Scientist: The target is an ABM domain-containing protein: MRRIGDCRTARDRRSLWAAPPSAPISSTRKWCDMAIKVIIEMKAQPGRRDELRRLLDDLVATRGRGRRGFLGSTRYEVLDDPDLLVEIADWDSVEARMEHLEDAMATNAFGPLAELMAEPFRVTVVSPLE

The starting design is a 68-residue minibinder: MSEREELIEELQKAKEKMFKEAKEEAEEEIKKKGLSPRERRRARRILSLIYDQIAINYLRVLMKIKRQ

Predicted complex (target, then binder):
């Protein structure tokens, strides 16, 4: 039985797992359905970072906006590499992000990505330390 | 090129199959009696990492095909 503390997102999302007959409230923030950040490092082919950014904008507009549990994302340039792009996306849970990945796997978005990127992206999924 | 396009379609089908099989295997483990809520969340986190690796590997192979 999981402790229900100040993890508002976890309480709102409990219906996915047949809401608890639940258990005494407790405070275990680290393992409940806390928001996560997904850090995605993408290296464009030389001189094509703007094209890559535009493709990613289109993907977010068509697939990211309004998606359950997507909280937004920000894109960053990497100051010492003009071909690198970093995206940090916020999701309110691992499960919300997994649903997105399932839909993304069914699309043909990888073709355009393969044309613009110099190498496969890297993904790091993180949550806050206390 | 028809042959190249066929290879890309075969790779896409393989990716979808790997993804589906990973999901089904994880869901069977989750349905396993006795899994606590904590254990189920951990299994889903592991599945999420597997999804990322499938996508990354697929993209890697696709890039090699498109560059040749």
């Amino acid at each position: 039985m999981r402790r229900i503390g100040d993890c508002r997102t976890a309480r709102d999302r409990r219906s996915l797992w047949a809401a608890p007959p639940s258990a005494p409230i407790s405070s275990t923030r680290k393992w409940c359905d806390m928001a996560i950040k997904v850090i995605i490092e993408m290296k464009a082919q030389p001189g094509r970072r703007d094209e890559l950014r535009r493709l990613l904008d289109d993907l977010v507009a068509t697939r990211g906006r309004g998606r359950r549990g997507f909280l937004g994302s920000t894109r960053y340039e990497v100051l010492d590499d003009p071909d690198l792009l970093v995206e940090i996306a916020d999701w309110d849970s691992v499960e919300a992000r997994m649903e997105h990945l399932e839909d993304a796997m069914a699309t043909n978005a990888f073709g355009p990505l393969a044309e613009l990127m110099a190498e496969p992206f890297r993904v790091t999924v993180v949550s806050p330390l206390e | 090129m028809s042959e190249r396009e066929e290879l890309i379609e075969e790779l896409q089908k393989a990716k979808e199959k790997m993804f589906k099989e990973a999901k089904e295997e994880a869901e069977e483990e989750i349905k396993k009696k006795g899994l606590s809520p904590r254990e189920r969340r951990r299994a889903r986190r592991i599945l999420s990492l597997i999804y990322d690796q499938i996508a990354i590997n697929y993209l890697r192979v696709l890039m090699k095909i498109k560059r040749q």

How does it sit?

Colleague: Every structure and outcome here is a computed prediction, not a lab result. The binder's second helix supplies most contacts. Its Y51 lies against target M98, L101 and E102, while its L59 meets a hydrophobic patch around target F110 and F121. Binder R44, D52 and K66 form salt bridges with target E95, R97 and E115. The first helix reaches target E102 and M105.

Scientist: Might the Y51E, L62Q variant bind more poorly?

Colleague: Yes, far poorer binding is expected. Y51 covered target M98 and L101 and hydrogen-bonded to E102; L62 touched target F110 and A114. The variant cannot be placed reliably. Both edits sacrifice hydrophobic surface, and glutamate may repel target E102.

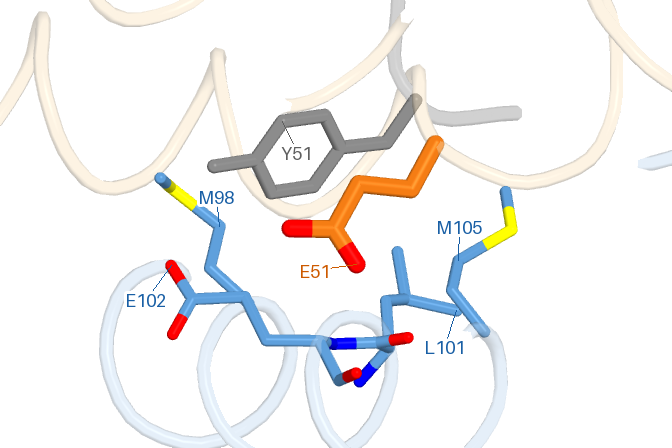
Y51E is overlaid on the earlier pose, old side chain gray, new orange, and target M98, L101, E102 and M105 blue. Here and below, any dashes link polar atoms that lie close in one sampled model; some don't hold up in repeat predictions, and the text doesn't count them.

Scientist: Do E16Y, R41K, R44V and R60E improve recognition?

Colleague: No, predicted recognition worsens sharply. K41 touches target M34 but lacks arginine's hydrogen bond to the W31 backbone. V44 trades the target E95 salt bridge for contact with W31, C32 and V94. E60 still meets target P120, and Y16 finds no steady partner. The lost polar bonds may matter, but no edit is isolated.

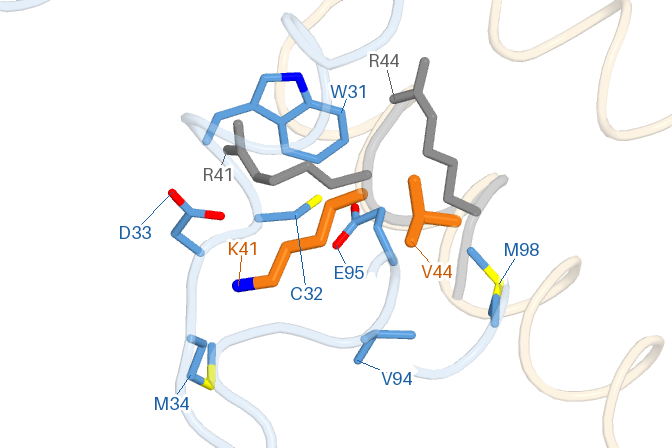
R44V and R41K appear with target W31, M34, V94 and E95.

Scientist: Do F19M and S48L favour or disfavour binding?

Colleague: Neither, by prediction, so the starting design stays. M19 reaches target L101 and E102 as well as M105. L48 gives up serine's hydrogen bond to target R97 and nestles among V94, R97, M98 and V125. Gains and losses may cancel.

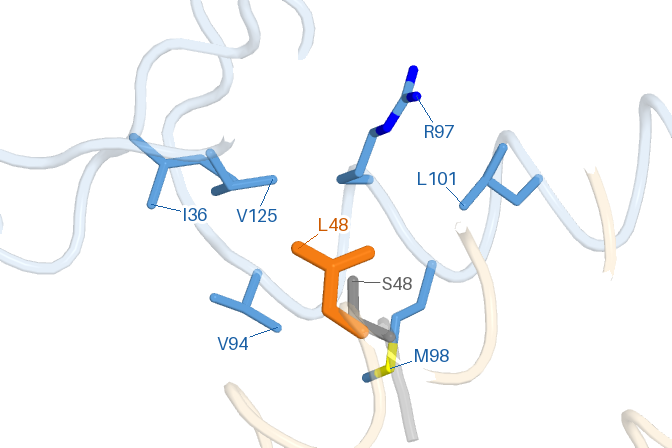
S48L appears with target V94, R97, M98 and V125.

Scientist: Might D52T with A55V bind more poorly?

Colleague: No, it is expected to bind better, and becomes the best design so far. T52 replaces the salt bridge to target R97 with a hydrogen bond and still touches V123. Alanine reached only target F110, whereas V55 also meets L101 and F121, plausibly filling hydrophobic space. Either edit could be responsible.

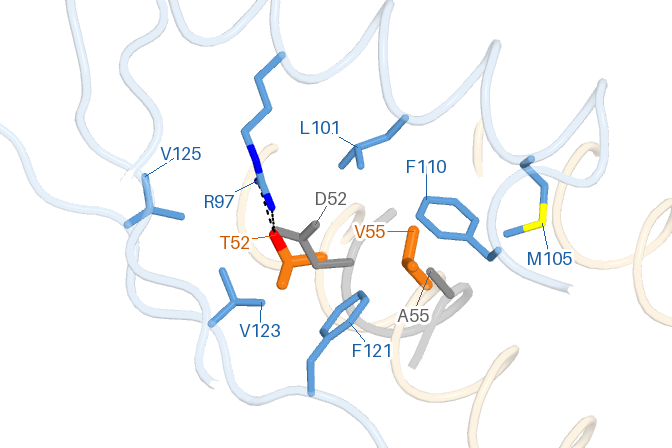
D52T and A55V appear with target R97, L101, F110, F121 and V123.

Scientist: Does adding F19Y and K23Y improve recognition?

Colleague: No, modelled recognition is far worse, with no dependable pose. In the first helix, F19 rested on target L101, E102 and M105, while K23 grazed E102. An added hydroxyl and another bulky ring may fit poorly there.

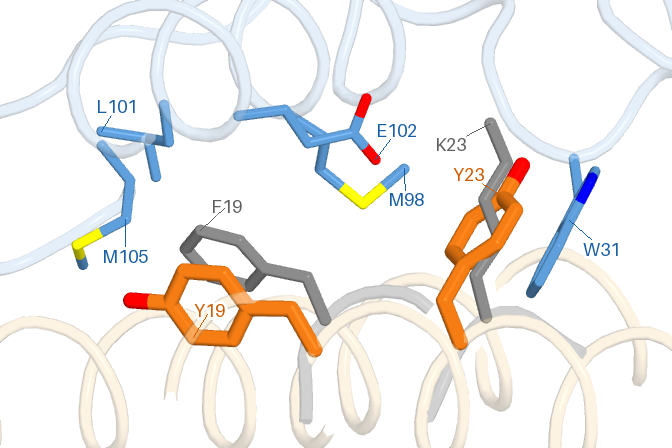
K23Y and F19Y are overlaid on the earlier pose by target L101, E102 and M105.

Scientist: Do R44L and K66H favour or disfavour binding?

Colleague: They strongly disfavour predicted binding. L44 keeps contact with target W31 and adds E95. H66 still touches target E115 but loses the salt bridge and the A114 contact; shorter, mostly neutral histidine probably replaces lysine poorly. Binder Y51 also loses its hold on target E102.

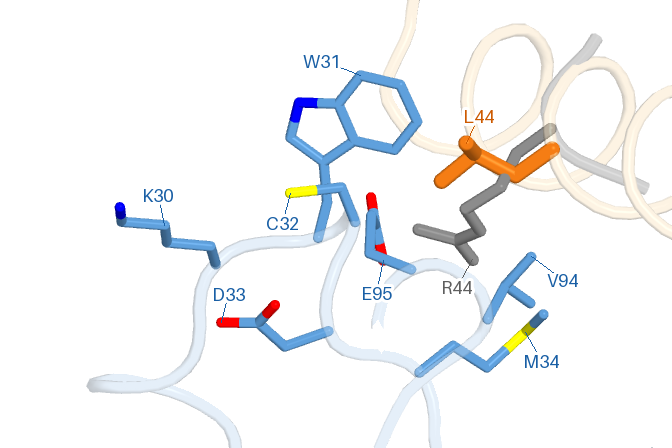
R44L appears with target W31 and E95.

Scientist: Might R44H with L59D bind more poorly?

Colleague: Yes, much poorer binding is expected, and no clear pose emerges. R44 touched target W31, and L59 sat against target F110, A114 and F121. Burying aspartate's charge there is probably costly, though R44H may contribute.

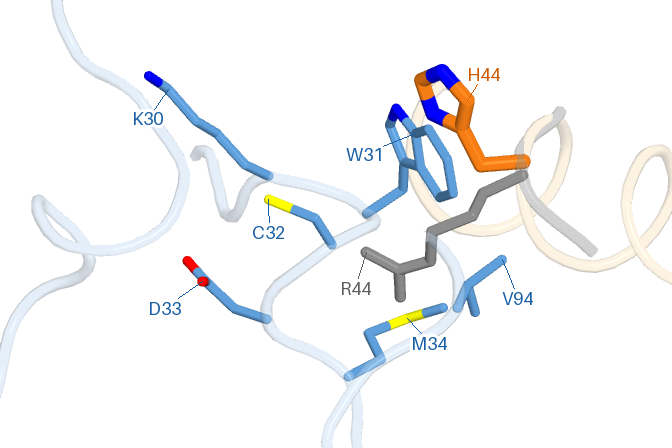
R44H appears with target W31, M34 and V94.

Scientist: Do I30V, R41I, L47A and Y58R confer better recognition?

Colleague: No, predicted recognition falls steeply, leaving the placement uncertain. I30 touched target W31, R41 brushed target M34, and L47 covered target M98. Y58 lay on target M105 and F110 and hydrogen-bonded to N108. Trimming hydrophobic side chains while swapping a ring for a charge may remove too much packing.

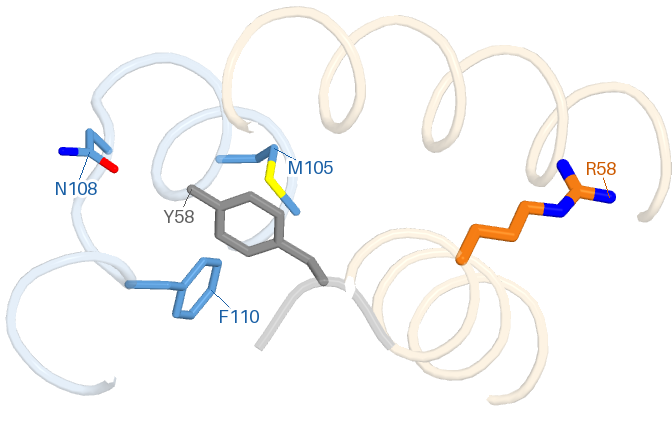
Y58R is overlaid on the earlier pose by target M105, N108 and F110.

Scientist: Do L62H and K66Y favour or disfavour binding?

Colleague: They are predicted to disfavour it heavily. L62 and K66 both touched target A114, and K66 paired with target E115. Tyrosine cannot form that salt bridge, a possible cause, but the new contacts are too uncertain to describe.

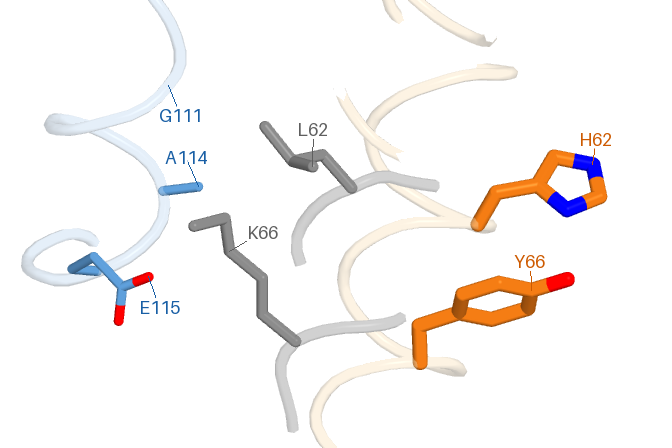
K66Y and L62H are overlaid on the earlier pose by target G111, A114 and E115.

Scientist: Might R44L with S48L bind more poorly?

Colleague: No, better binding is expected, so both join D52T and A55V. Position 44 shifts from target W31 to W17 and E95. Serine only skimmed target V94, R97 and M98; L48 settles against them and V125, though binder T52 loses its hydrogen bond. Better packing may explain the gain. Both edits appeared in earlier steps that brought no improvement, so their context seems to matter.

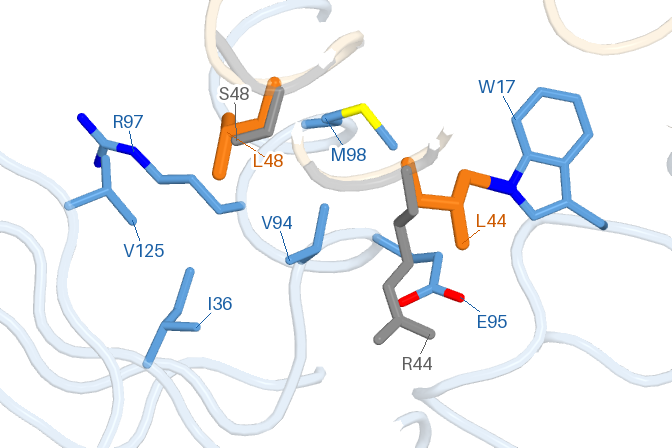
R44L and S48L appear with target W17, E95, M98 and V125, the old binder overlaid on the new pose.

Scientist: Do A26M and R40W improve recognition?

Colleague: No, computed recognition worsens. Binder position 26 stays without a steady contact. R40 grazed target W17, A18 and P20, whereas W40 lies against target A19, P20, W31 and C32. These added contacts do not explain the decline.

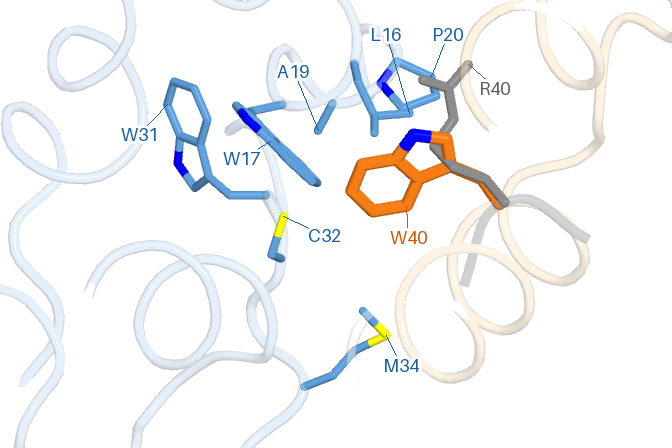
R40W appears with target A19, P20, W31 and C32.

Scientist: Do A26P and Y51H favour or disfavour binding?

Colleague: They greatly disfavour modelled binding. H51 keeps target M98 but loses L101 and E102, including the hydrogen bond, perhaps because it is too short. P26 has no steady target contact, but proline could distort the first helix, whose E16 and F19 lose target A106 and M105 respectively.

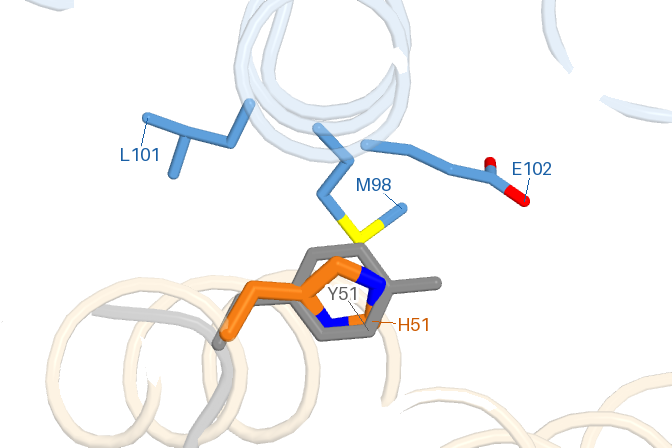
Y51H appears with target M98, L101 and E102.

Scientist: Might E16K with M63W bind more poorly?

Colleague: Yes, far poorer binding is expected. K16 only brushes target A106, where glutamate rested. M63 lay along target A114 and the loop from M117 to P120; W63 touches A118 and hydrogen-bonds to the M117 backbone. Its rigid bulk may disturb the helix's seating, since binder V55, Y58 and L59 also lose contacts.

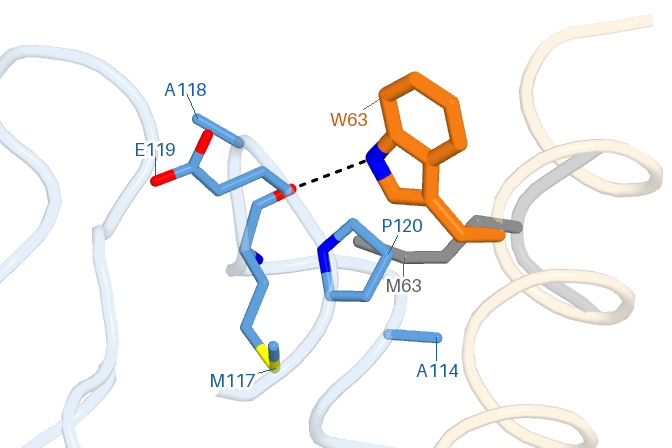
M63W appears with target A114, M117, A118 and P120.

Scientist: Do Q12K, E16M, S36G and M63I improve recognition?

Colleague: Yes, predicted recognition improves, and all four carry forward. K12 exchanges hydrogen bonds to the target's M105 and A106 backbone for one to N108, and leans on M105. M16 covers target M105 as well as A106, a plausible hydrophobic match. I63 retains target A114, E119 and P120 but drops M117 and A118. G36, in the binder's loop, has no steady contact. Credit cannot be assigned individually.

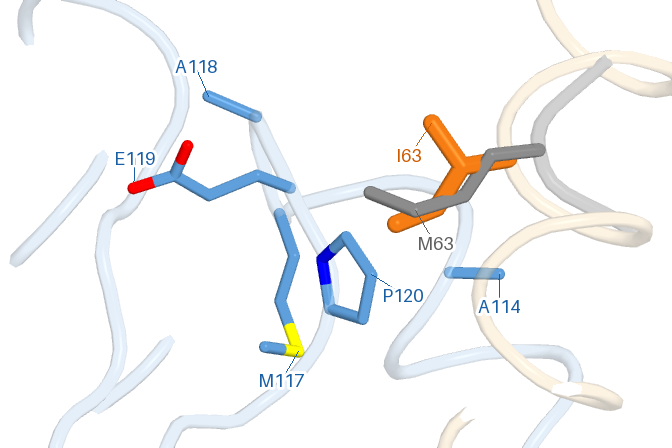
M63I appears with target A114, E119 and P120.

Scientist: Do L35Y, I46K, I56V and I63M favour or disfavour binding?

Colleague: Neither; predicted binding is similar, and none is kept. Binder positions 35 and 46 make no steady contact. V56 sits against target F121, which isoleucine grazed, and M63 regains target M117 and A118. Binder K12 loses its bond to target N108, and binder L62 leaves target F110, perhaps offsetting those gains.

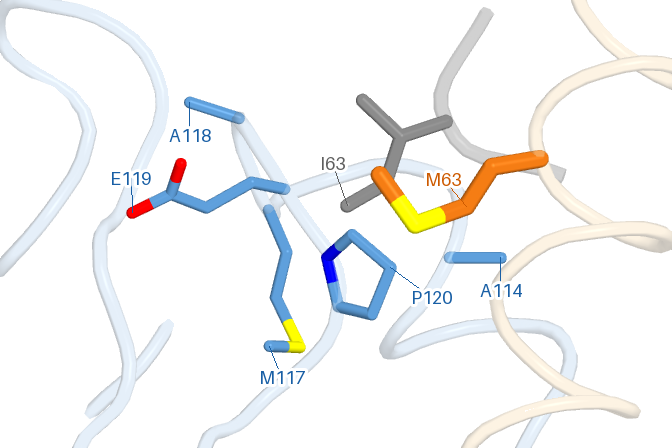
I63M appears with target A114, M117, A118 and P120.

Scientist: Might L49Q with Y58L bind more poorly?

Colleague: Yes, poorer binding is expected. Polar Q49 scarcely reaches target V125, where leucine rested. L58 keeps target M105 and F110, but binder K12 loses target M105 and N108, and binder V55 loses target L101. Either edit may loosen the packing.

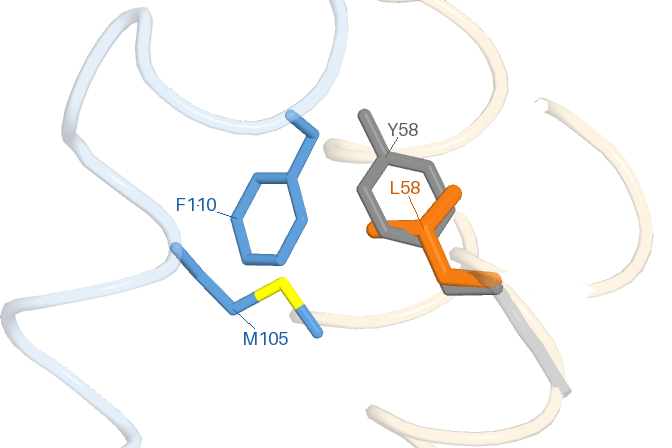
Y58L appears with target M105 and F110.

Scientist: Which design is best overall?

Colleague: The one from step fourteen, with a confidently modelled interface and far better predicted binding than the start. It carries Q12K, E16M, S36G, R44L, S48L, D52T, A55V and M63I: MSEREELIEELKKAKMKMFKEAKEEAEEEIKKKGLGPRERRRALRILLLIYTQIVINYLRVLIKIKRQ

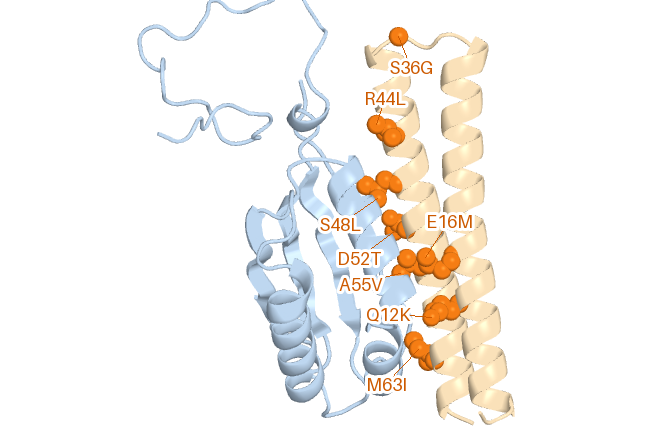
The final complex shows the target pale blue, the binder pale orange, and side chains changed from the start as orange spheres.

Scientist: What does this target want from a binder?

Colleague: The predictions favour a hydrophobic face on the second helix: L48 and L49 by target V125, V55 among target L101, F110 and F121, L59 and L62 by target A114, and isoleucine or methionine at 63 by target P120. Binder M16, F19 and Y58 cover target M105. Polar anchors complete the interface, with Y51 bonding to target E102 and K66 pairing with target E115.

Because edits came in groups, the cautions are inferences. Avoid charges on the hydrophobic face, shortening Y51, removing the positive charge at 66, tryptophan at 63 and proline within a helix. Extra contacts alone do not ensure better predicted binding.